User: The target is an addiction module antitoxin from Campylobacterota: MRIEVLNAFKKEFKNLLKKDKFLIDEYESLISQLQTNPYLGTSIGDSRYKIRLKNSSNNKGKSGGYRVITYTKIEDTIVLVYIYSKNDIENVSTEKIDTIIKSYKNN

The starting antibody Fv is: VH: QVQLVQSGAEVKKPGASVKVSCKAFGYTFTSYYIHWVRQAPGQGLEWVGWINPGSGNTKYAQKFQGRVTMTRDTSISTAYMELSRLRSDDTAVYYCARNGKHPYLRRLGVWGQGTMVTVSS VL: DIQMTQSPSSVSASVGDRVTIACRASQDLFIHLNWYQQRPGKAPQLLIYAYINRASGVPSRFSGSGSGTDFTLTINSLQPEDFATYYCQQGYTESLTFGGGTKLEIK

Predicted structure:
Amino acid sequence: MRIEVLNAFKKEFKNLLKKDKFLIDEYESLISQLQTNPYLGTSIGDSRYKIRLKNSSNNKGKSGGYRVITYTKIEDTIVLVYIYSKNDIENVSTEKIDTIIKSYKNN
Amino acid sequence: QVQLVQSGAEVKKPGASVKVSCKAFGYTFTSYYIHWVRQAPGQGLEWVGWINPGSGNTKYAQKFQGRVTMTRDTSISTAYMELSRLRSDDTAVYYCARNGKHPYLRRLGVWGQGTMVTVSS
Amino acid sequence: DIQMTQSPSSVSASVGDRVTIACRASQDLFIHLNWYQQRPGKAPQLLIYAYINRASGVPSRFSGSGSGTDFTLTINSLQPEDFATYYCQQGYTESLTFGGGTKLEIK
Repeated sequence: MRIEVLNAFKKEFKNLLKKDKFLIDEYESLISQLQTNPYLGTSIGDSRYKIRLKNSSNNKGKSGGYRVITYTKIEDTIVLVYIYSKNDIENVSTEKIDTIIKSYKNN
Repeated sequence: QVQLVQSGAEVKKPGASVKVSCKAFGYTFTSYYIHWVRQAPGQGLEWVGWINPGSGNTKYAQKFQGRVTMTRDTSISTAYMELSRLRSDDTAVYYCARNGKHPYLRRLGVWGQGTMVTVSS
Repeated sequence: DIQMTQSPSSVSASVGDRVTIACRASQDLFIHLNWYQQRPGKAPQLLIYAYINRASGVPSRFSGSGSGTDFTLTINSLQPEDFATYYCQQGYTESLTFGGGTKLEIK
């Protein structure tokens, strides 16, 4: 299974990792699971999935953890599209995800 | 406690082979990749390759392809690196090092003490 | 193969100084940049992984930062035990690559 990581994901992940060093453990687990299950998470249509990651360092009563948006390209490639913290935003808009994926497809 | 203990120093002539051992303690040997890294006197670190002790699969740096063989014996939790057709520029300290649990992050958190291999005529 | 370039190759500094060491990669590594410390006559020790995460037991005066292909190790308030050689290492590919090293010497 091939995993590609988009610039939008990279940027947000790096910002979140600065705030929470334990995110690296969740990332390692995510990559391992995706190697055997390209459809991991909840389908949100158009070959896109939403995956929940816990926030082990959020002991201040915050809930929600992280969300990862993926796009599965022809079952042999999974694209990590976006990541966000529920502490920072409620949801990411479909329009934003569409824009990121369209940009990826045009390259 | 997690540690890697290597075999003792070796002196070899050009054209010979050397086999360095790396015994693992304090963890499940088959669950973590073992890397080999060498350092010639006064020089930097040079990656030689890795072995997955669970599967026996290996990857070698292109420079060593055809001259290096990495093996393991899971019954004694020991990894081996054999380098053949030795040259004087193979004189180096050879380290084994353990990858983190997840192979995709590729960080080397536990190192052996090193094995000096001297190749001289 | 990914080429790793460290600068400077050596630096002289005094106890209490702030030192920065640069590492440049021939391609985007995402988070897969690690730093090692090697004291004379000793094996290397992991210092920083995932470009900003301190390994267990590493003092907070060590910090990592980066931007795609350019990474920096910073040592604040240099201590006598910090005089060593520092290596960066990419873990982005299965074939690891080390930088050439930076020797930190006492002034």

Where do they meet?

Reply: On a helical target surface, where Phe13, Leu17, Ile24, Tyr27 and Ile31 lie among lysines and the acidic Asp25 and Glu28. Every structure and binding outcome here is predicted by computation, not measured. Numbering is sequential along each chain, and only a favorable round changes the parent sequence.

User: What happens with heavy-chain G54N and light-chain D28K, I31L and A50I?

Reply: Heavy-chain Gly54 has no stable contact. Light-chain Asp28 pairs with target Lys10, Ile31 touches Phe13 and Tyr27, and Ala50 touches Ile24. The round is computed to be favorable and becomes the parent sequence. The pose shifts and the salt bridge goes, but Leu31 adds target Val5 and Lys10, and Ile50 adds Tyr27 and Glu28. Broader packing may compensate.

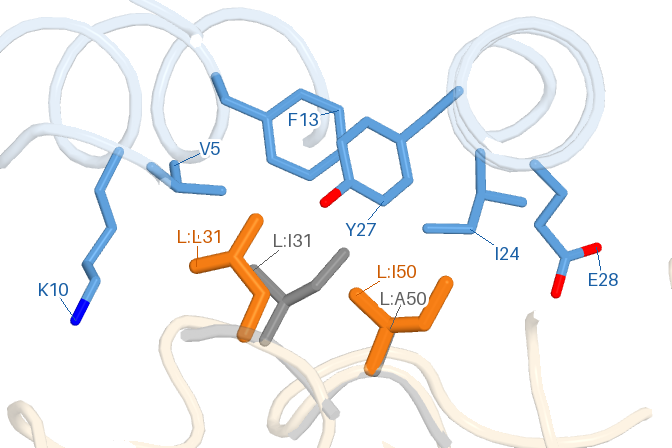
Light-chain I31L and A50I, old side chains gray and new orange, with target Lys10, Ile24 and Tyr27 in blue. These views use one predicted model apiece and draw its polar contacts as dashes; the discussion ignores those that don't recur across predictions.

User: And heavy-chain N57G with light-chain L31V and N53L?

Reply: Asn57 lacks lasting contacts, Leu31 packs around target Phe13, and Asn53 meets Ile24. This is computed to be strongly unfavorable. No reliable pose emerges to explain why.

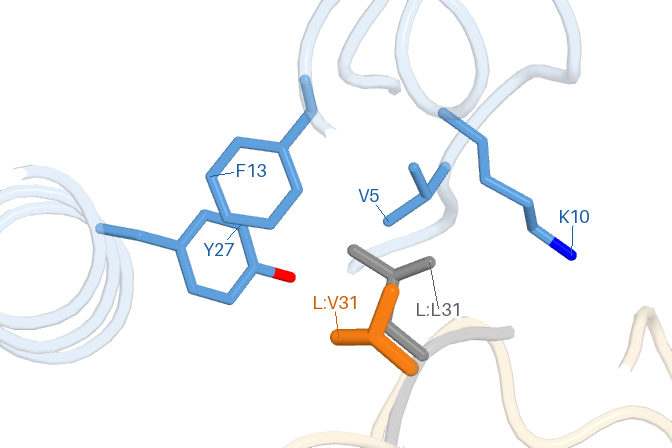
Light-chain L31V beside target Val5, Phe13 and Tyr27.

User: What about heavy-chain H102Y and L105A?

Reply: His102 touches target Glu28, Ser29 and Ser32; Leu105 touches target Glu28 and Ile31. The pair is computed to be favorable and carries forward. Tyr102 hydrogen-bonds to target Asp25, Ala105 keeps Glu28, and heavy-chain Tyr104 gains a backbone hydrogen bond to Ser32. Alanine may leave the loop room to settle.

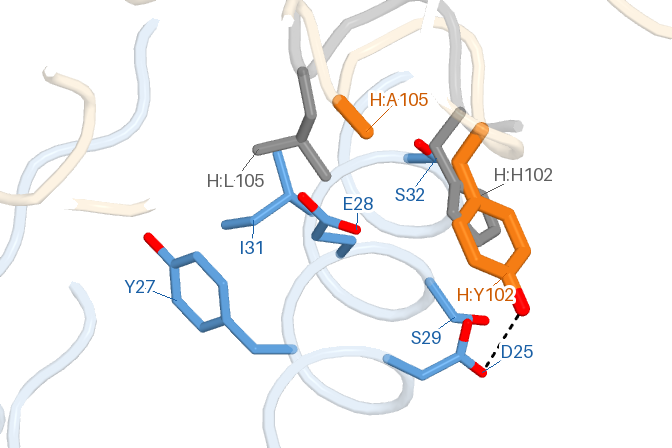
Heavy-chain H102Y and L105A near target Asp25 and Glu28.

User: Heavy-chain Y104Q with light-chain L31V and I50A?

Reply: Tyr104 contacts target Ser32 and Gln35, Leu31 the Phe13 patch, and Ile50 Ile24 and Tyr27. Computed to be favorable, these replacements join the parent sequence. In a shifted pose, Gln104 meets target Ile31, Val31 meets Phe13, Lys14 and Leu17, and Ala50 keeps Ile24. Heavy-chain Arg107 now pairs with target Asp25 as well as Glu28. Smaller side chains may permit this seating, and valine's value appears to depend on context.

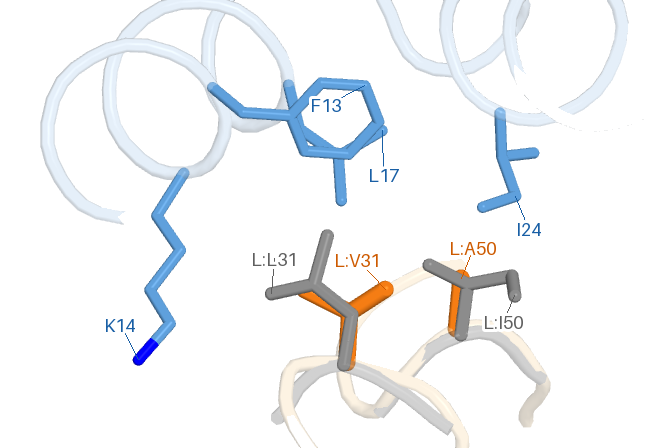
Light-chain L31V and I50A with target Phe13, Leu17 and Ile24.

User: How do heavy-chain P103T and light-chain H32M and N53Q fare?

Reply: Pro103 grazes target Ser32, His32 grazes Ile24 and Tyr27, and Asn53 hydrogen-bonds to Lys21's backbone. They are computed to be very unfavorable. Met32 packs more closely, but Gln53 switches to target Leu17's backbone, and light-chain Arg54 loses its backbone hydrogen bond to Lys21. Disturbing that network may be the cost.

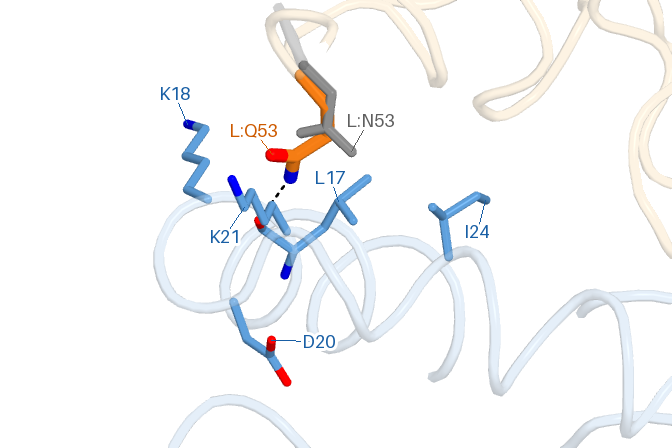
Light-chain N53Q beside target Leu17 and Lys21.

User: Light-chain A50W and I52H?

Reply: Ala50 rests on target Ile24, and Ile52 on Leu17 and Lys18. The result is computed to be sharply unfavorable, with no dependable pose. Tryptophan may crowd the helix, while histidine offers a more polar surface.

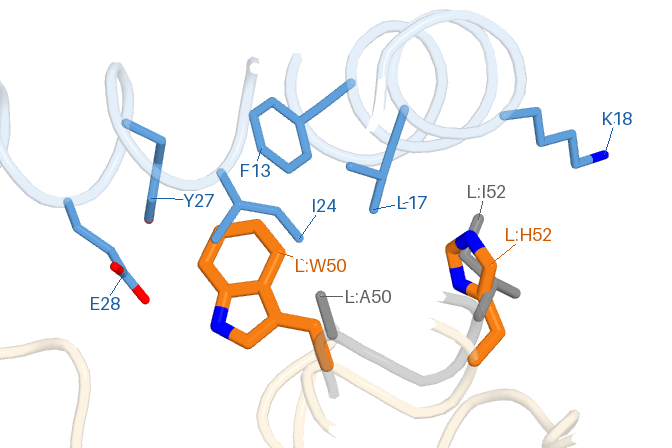
Light-chain A50W and I52H near target Leu17 and Ile24.

User: What of heavy-chain R107V with light-chain F30W, Y49Q and A50Y?

Reply: Arg107 bridges target Asp25 and Glu28, Phe30 lies against Lys10, Phe13, Lys14 and Tyr27, and Tyr49 and Ala50 share Ile24. This set is computed to be strongly unfavorable. Trp30 and Tyr50 add hydrogen bonds, but Val107 and Gln49 make no stable contact. The lost salt bridges and packing probably outweigh the gains.

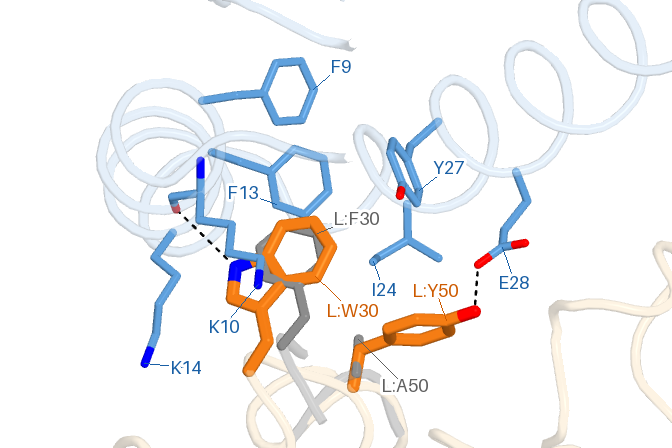
Light-chain F30W and A50Y with target Lys10, Phe13 and Glu28.

User: Heavy-chain R107E and light-chain V31I?

Reply: Arg107 holds the two target acids, and Val31 touches Phe13, Lys14 and Leu17. The change is computed to be highly unfavorable. Its pose is uncertain, though glutamate would plausibly repel those acids.

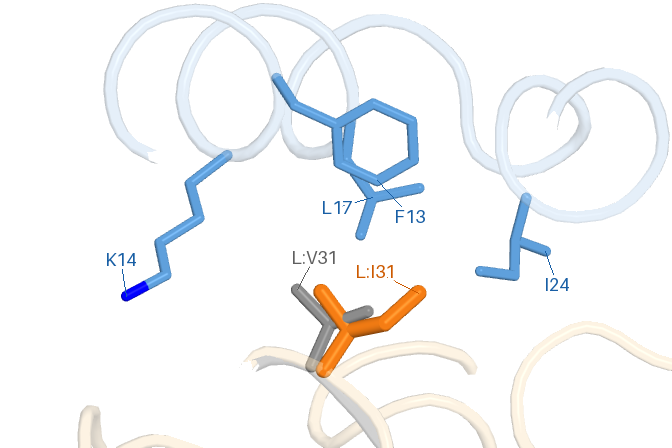
Light-chain V31I beside target Phe13, Lys14 and Leu17.

User: Suppose heavy-chain P103T and R107Y accompany light-chain V31T and Y49T?

Reply: Pro103 brushes target Ser32, Arg107 pairs with the acids, Val31 meets the Phe13 patch, and Tyr49 meets Ile24. That combination is computed to be very unfavorable, without a trustworthy pose. Losing both charge and nonpolar surface may contribute.

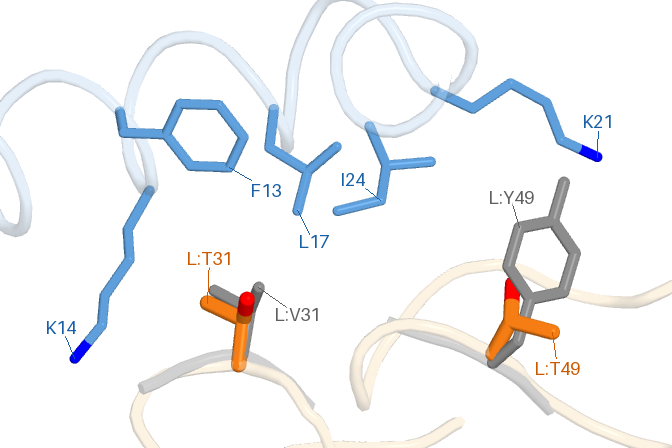
Light-chain V31T and Y49T near target Phe13 and Ile24.

User: Heavy-chain Y33T and Q104Y, plus light-chain H32Y and E94D?

Reply: Gln104 touches target Ile31 and His32 skims Ile24 and Tyr27; Tyr33 and Glu94 lack stable contacts. The round is computed to be unfavorable. Tyr104 keeps target Ile31 and Tyr32 rests against Tyr27, so the contacts do not explain the decline.

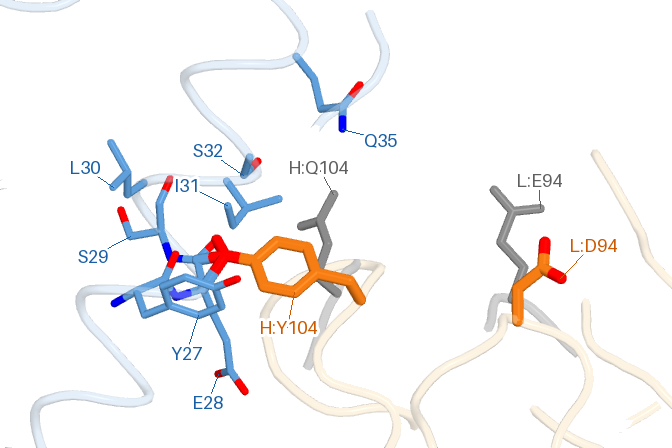
Heavy-chain Q104Y and light-chain E94D with target Tyr27 and Ile31.

User: How about heavy-chain N54G, Y102H, A105G and R107Y?

Reply: Asn54 has no regular partner, Tyr102 touches target Glu28 and Ser29, Ala105 touches Glu28, and Arg107 bridges both acids. Together these are computed to be strongly unfavorable. The pose is unresolved; lost charge pairing and a looser loop are possible causes.

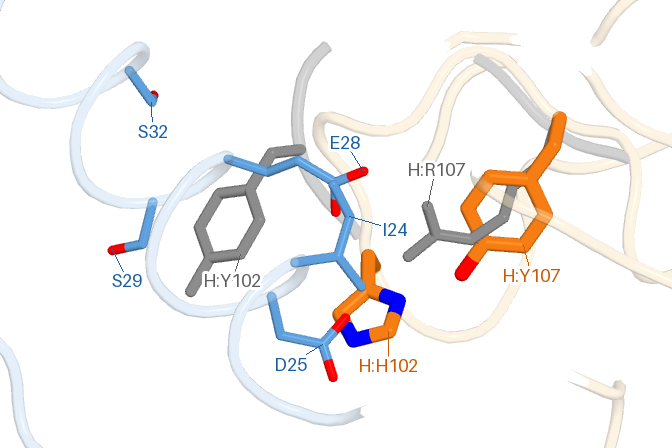
Heavy-chain Y102H and R107Y near target Asp25 and Glu28.

User: Heavy-chain R107H with light-chain R54T?

Reply: Arg107 engages target Asp25 and Glu28, and Arg54 has its backbone hydrogen bond to Lys21. The pair is computed to be highly unfavorable. His107 only grazes Glu28, and Thr54 only grazes Lys21. Shorter and mostly neutral, histidine probably cannot stand in for arginine.

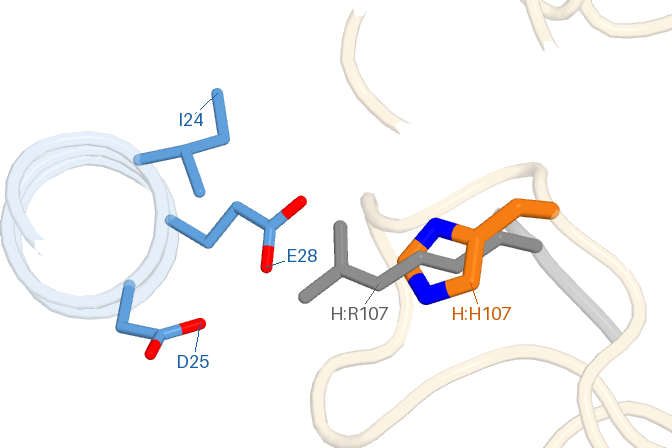
Heavy-chain R107H beside target Asp25 and Glu28.

User: And heavy-chain R107W with light-chain Y49W, I52V and N53Q?

Reply: Arg107 meets the target acids, Tyr49 meets Ile24, Ile52 covers Leu17 and Lys18, and Asn53 bonds to Lys21. The outcome is computed to be sharply unfavorable. All four new residues make glancing contact at most, suggesting that polar anchoring and packing both suffer.

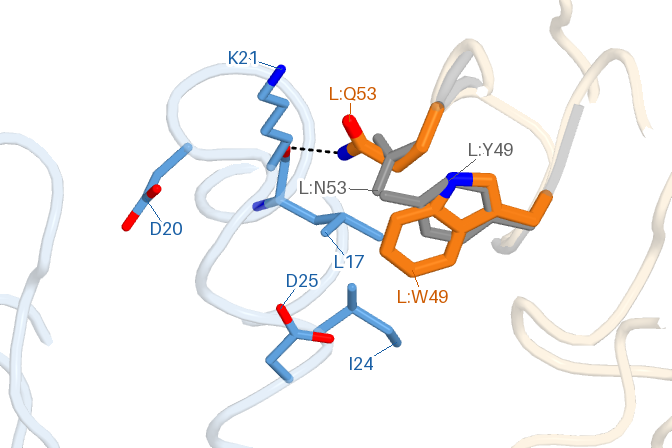
Light-chain N53Q and Y49W with target Lys21, Ile24 and Asp25.

User: Heavy-chain Q104L with light-chain V31L, Y49F and N53R?

Reply: In that order, the old residues touch target Ile31, the Phe13 patch, Ile24 and Lys21. This variant is computed to be very unfavorable. Arg53 pairs with target Asp25, which heavy-chain Arg107 loses, the Lys21 hydrogen bonds disappear, and Phe49 merely brushes Ile24. The two arginines may compete for one acid.

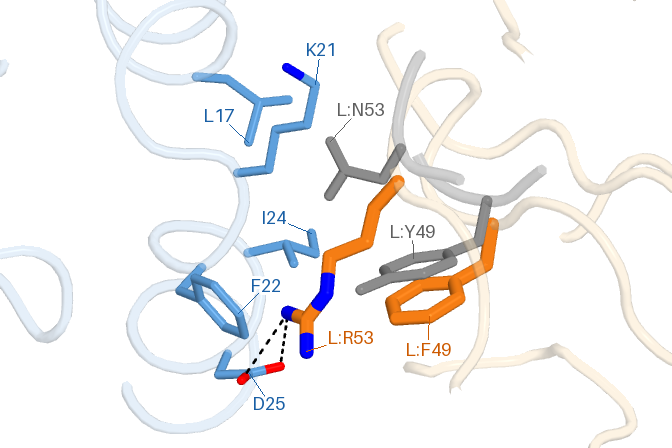
Light-chain N53R and Y49F near target Lys21, Ile24 and Asp25.

User: What follows from heavy-chain R107Y and light-chain F30W, V31F and Y51W?

Reply: Arg107 pairs with the target acids, Phe30 and Val31 share Phe13 and Lys14, and Tyr51 skims Lys14, Leu17 and Lys18. These replacements are computed to be strongly unfavorable, leaving no reliable pose. Added bulk may compound the lost charge.

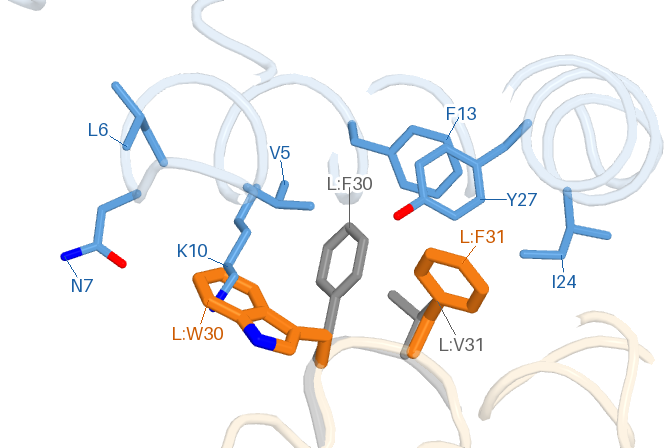
Light-chain V31F and F30W with target Lys10, Phe13 and Tyr27.

User: Heavy-chain Y102N and A105K with light-chain Y51F?

Reply: Tyr102 and Ala105 lie against target Glu28, while Tyr51 lightly touches the Leu17 region. The trio is computed to be highly unfavorable. With the pose uncertain, one guess is that lysine fits poorly despite the nearby acid.

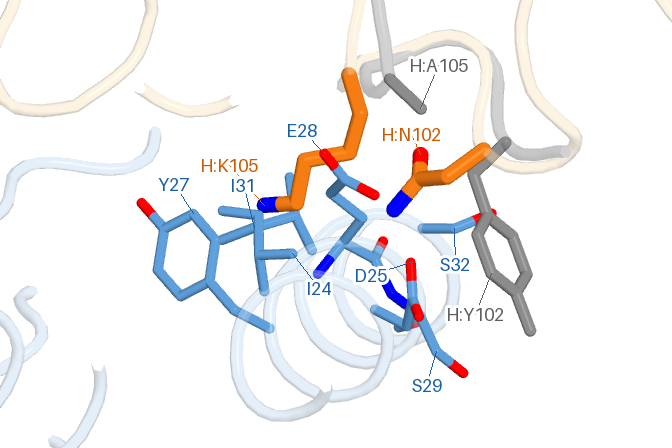
Heavy-chain A105K and Y102N near target Glu28 and Ser29.

User: Heavy-chain Y102S and P103Y?

Reply: Tyr102 covers target Glu28 and Ser29, and Pro103 grazes Ser32. This is computed to be unfavorable. Ser102 scarcely reaches Glu28, Tyr103 finds no stable partner, and heavy-chain Gln104 takes over Ala105's Glu28 contact. Losing the aromatic ring and proline's rigidity may rearrange the loop.

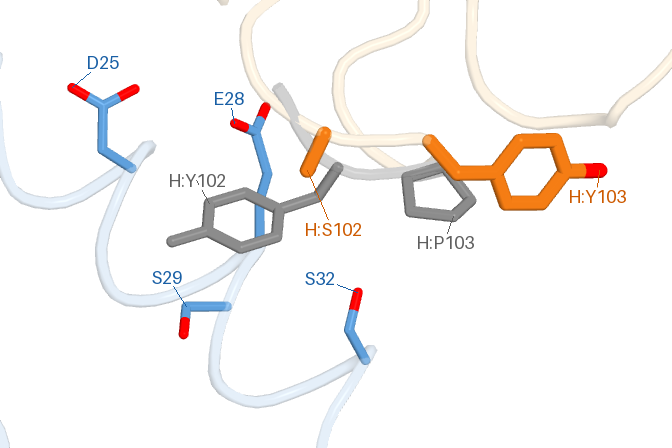
Heavy-chain Y102S and P103Y beside target Glu28, Ser29 and Ser32.

User: Heavy-chain Q104R with light-chain Y49W and I52F?

Reply: Gln104 touches target Ile31, Tyr49 touches Ile24, and Ile52 spans Leu17 and Lys18. The round is computed to be very unfavorable. No dependable pose results, perhaps because the larger side chains crowd the interface.

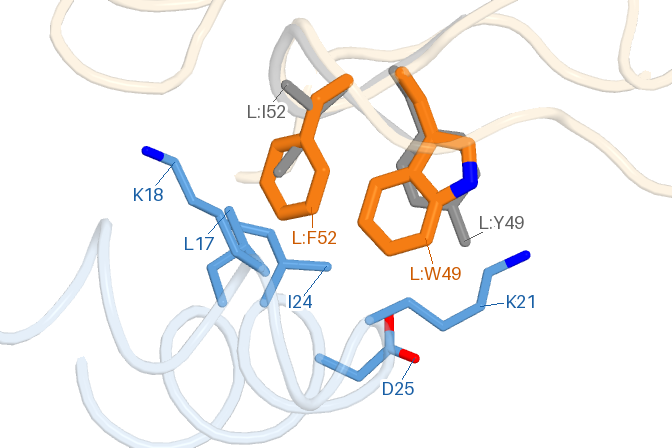
Light-chain I52F and Y49W with target Leu17, Lys18 and Ile24.

User: Which design ranks highest, and what does this target want?

Reply: The parent sequence from the fourth round, predicted to be far more favorable than the start, carries heavy-chain G54N, H102Y, Y104Q and L105A with light-chain D28K and I31V: VH: QVQLVQSGAEVKKPGASVKVSCKAFGYTFTSYYIHWVRQAPGQGLEWVGWINPNSGNTKYAQKFQGRVTMTRDTSISTAYMELSRLRSDDTAVYYCARNGKYPQARRLGVWGQGTMVTVSS VL: DIQMTQSPSSVSASVGDRVTIACRASQKLFVHLNWYQQRPGKAPQLLIYAYINRASGVPSRFSGSGSGTDFTLTINSLQPEDFATYYCQQGYTESLTFGGGTKLEIK

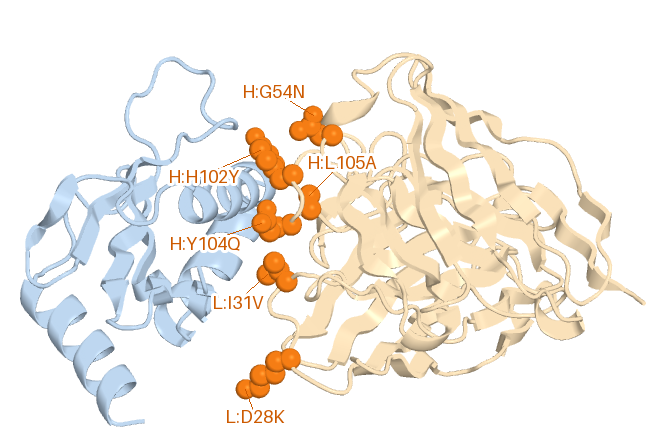
The whole final complex, target pale blue and binder pale orange, with side chains that differ from the start as orange spheres.

The predictions favor a long, positive side chain, heavy-chain Arg107, against target Asp25 and Glu28. Nearby, they favor heavy-chain Tyr102 and a small Ala105 at Glu28, with Gln104 on target Ile31.

On the light chain, they favor aromatic Phe30 and compact Val31 around target Phe13, Tyr49 and Ala50 on Ile24, and aliphatic Ile52 on Leu17 and Lys18. Light-chain Asn53 and Arg54 supply hydrogen bonds to target Lys21.

They disfavor removing heavy-chain Arg107, disturbing the Lys21 bonds, or placing aromatic rings at light-chain positions 50 and 52. Because every round combines replacements, these preferences are inferred from patterns, and no single residue's contribution is isolated.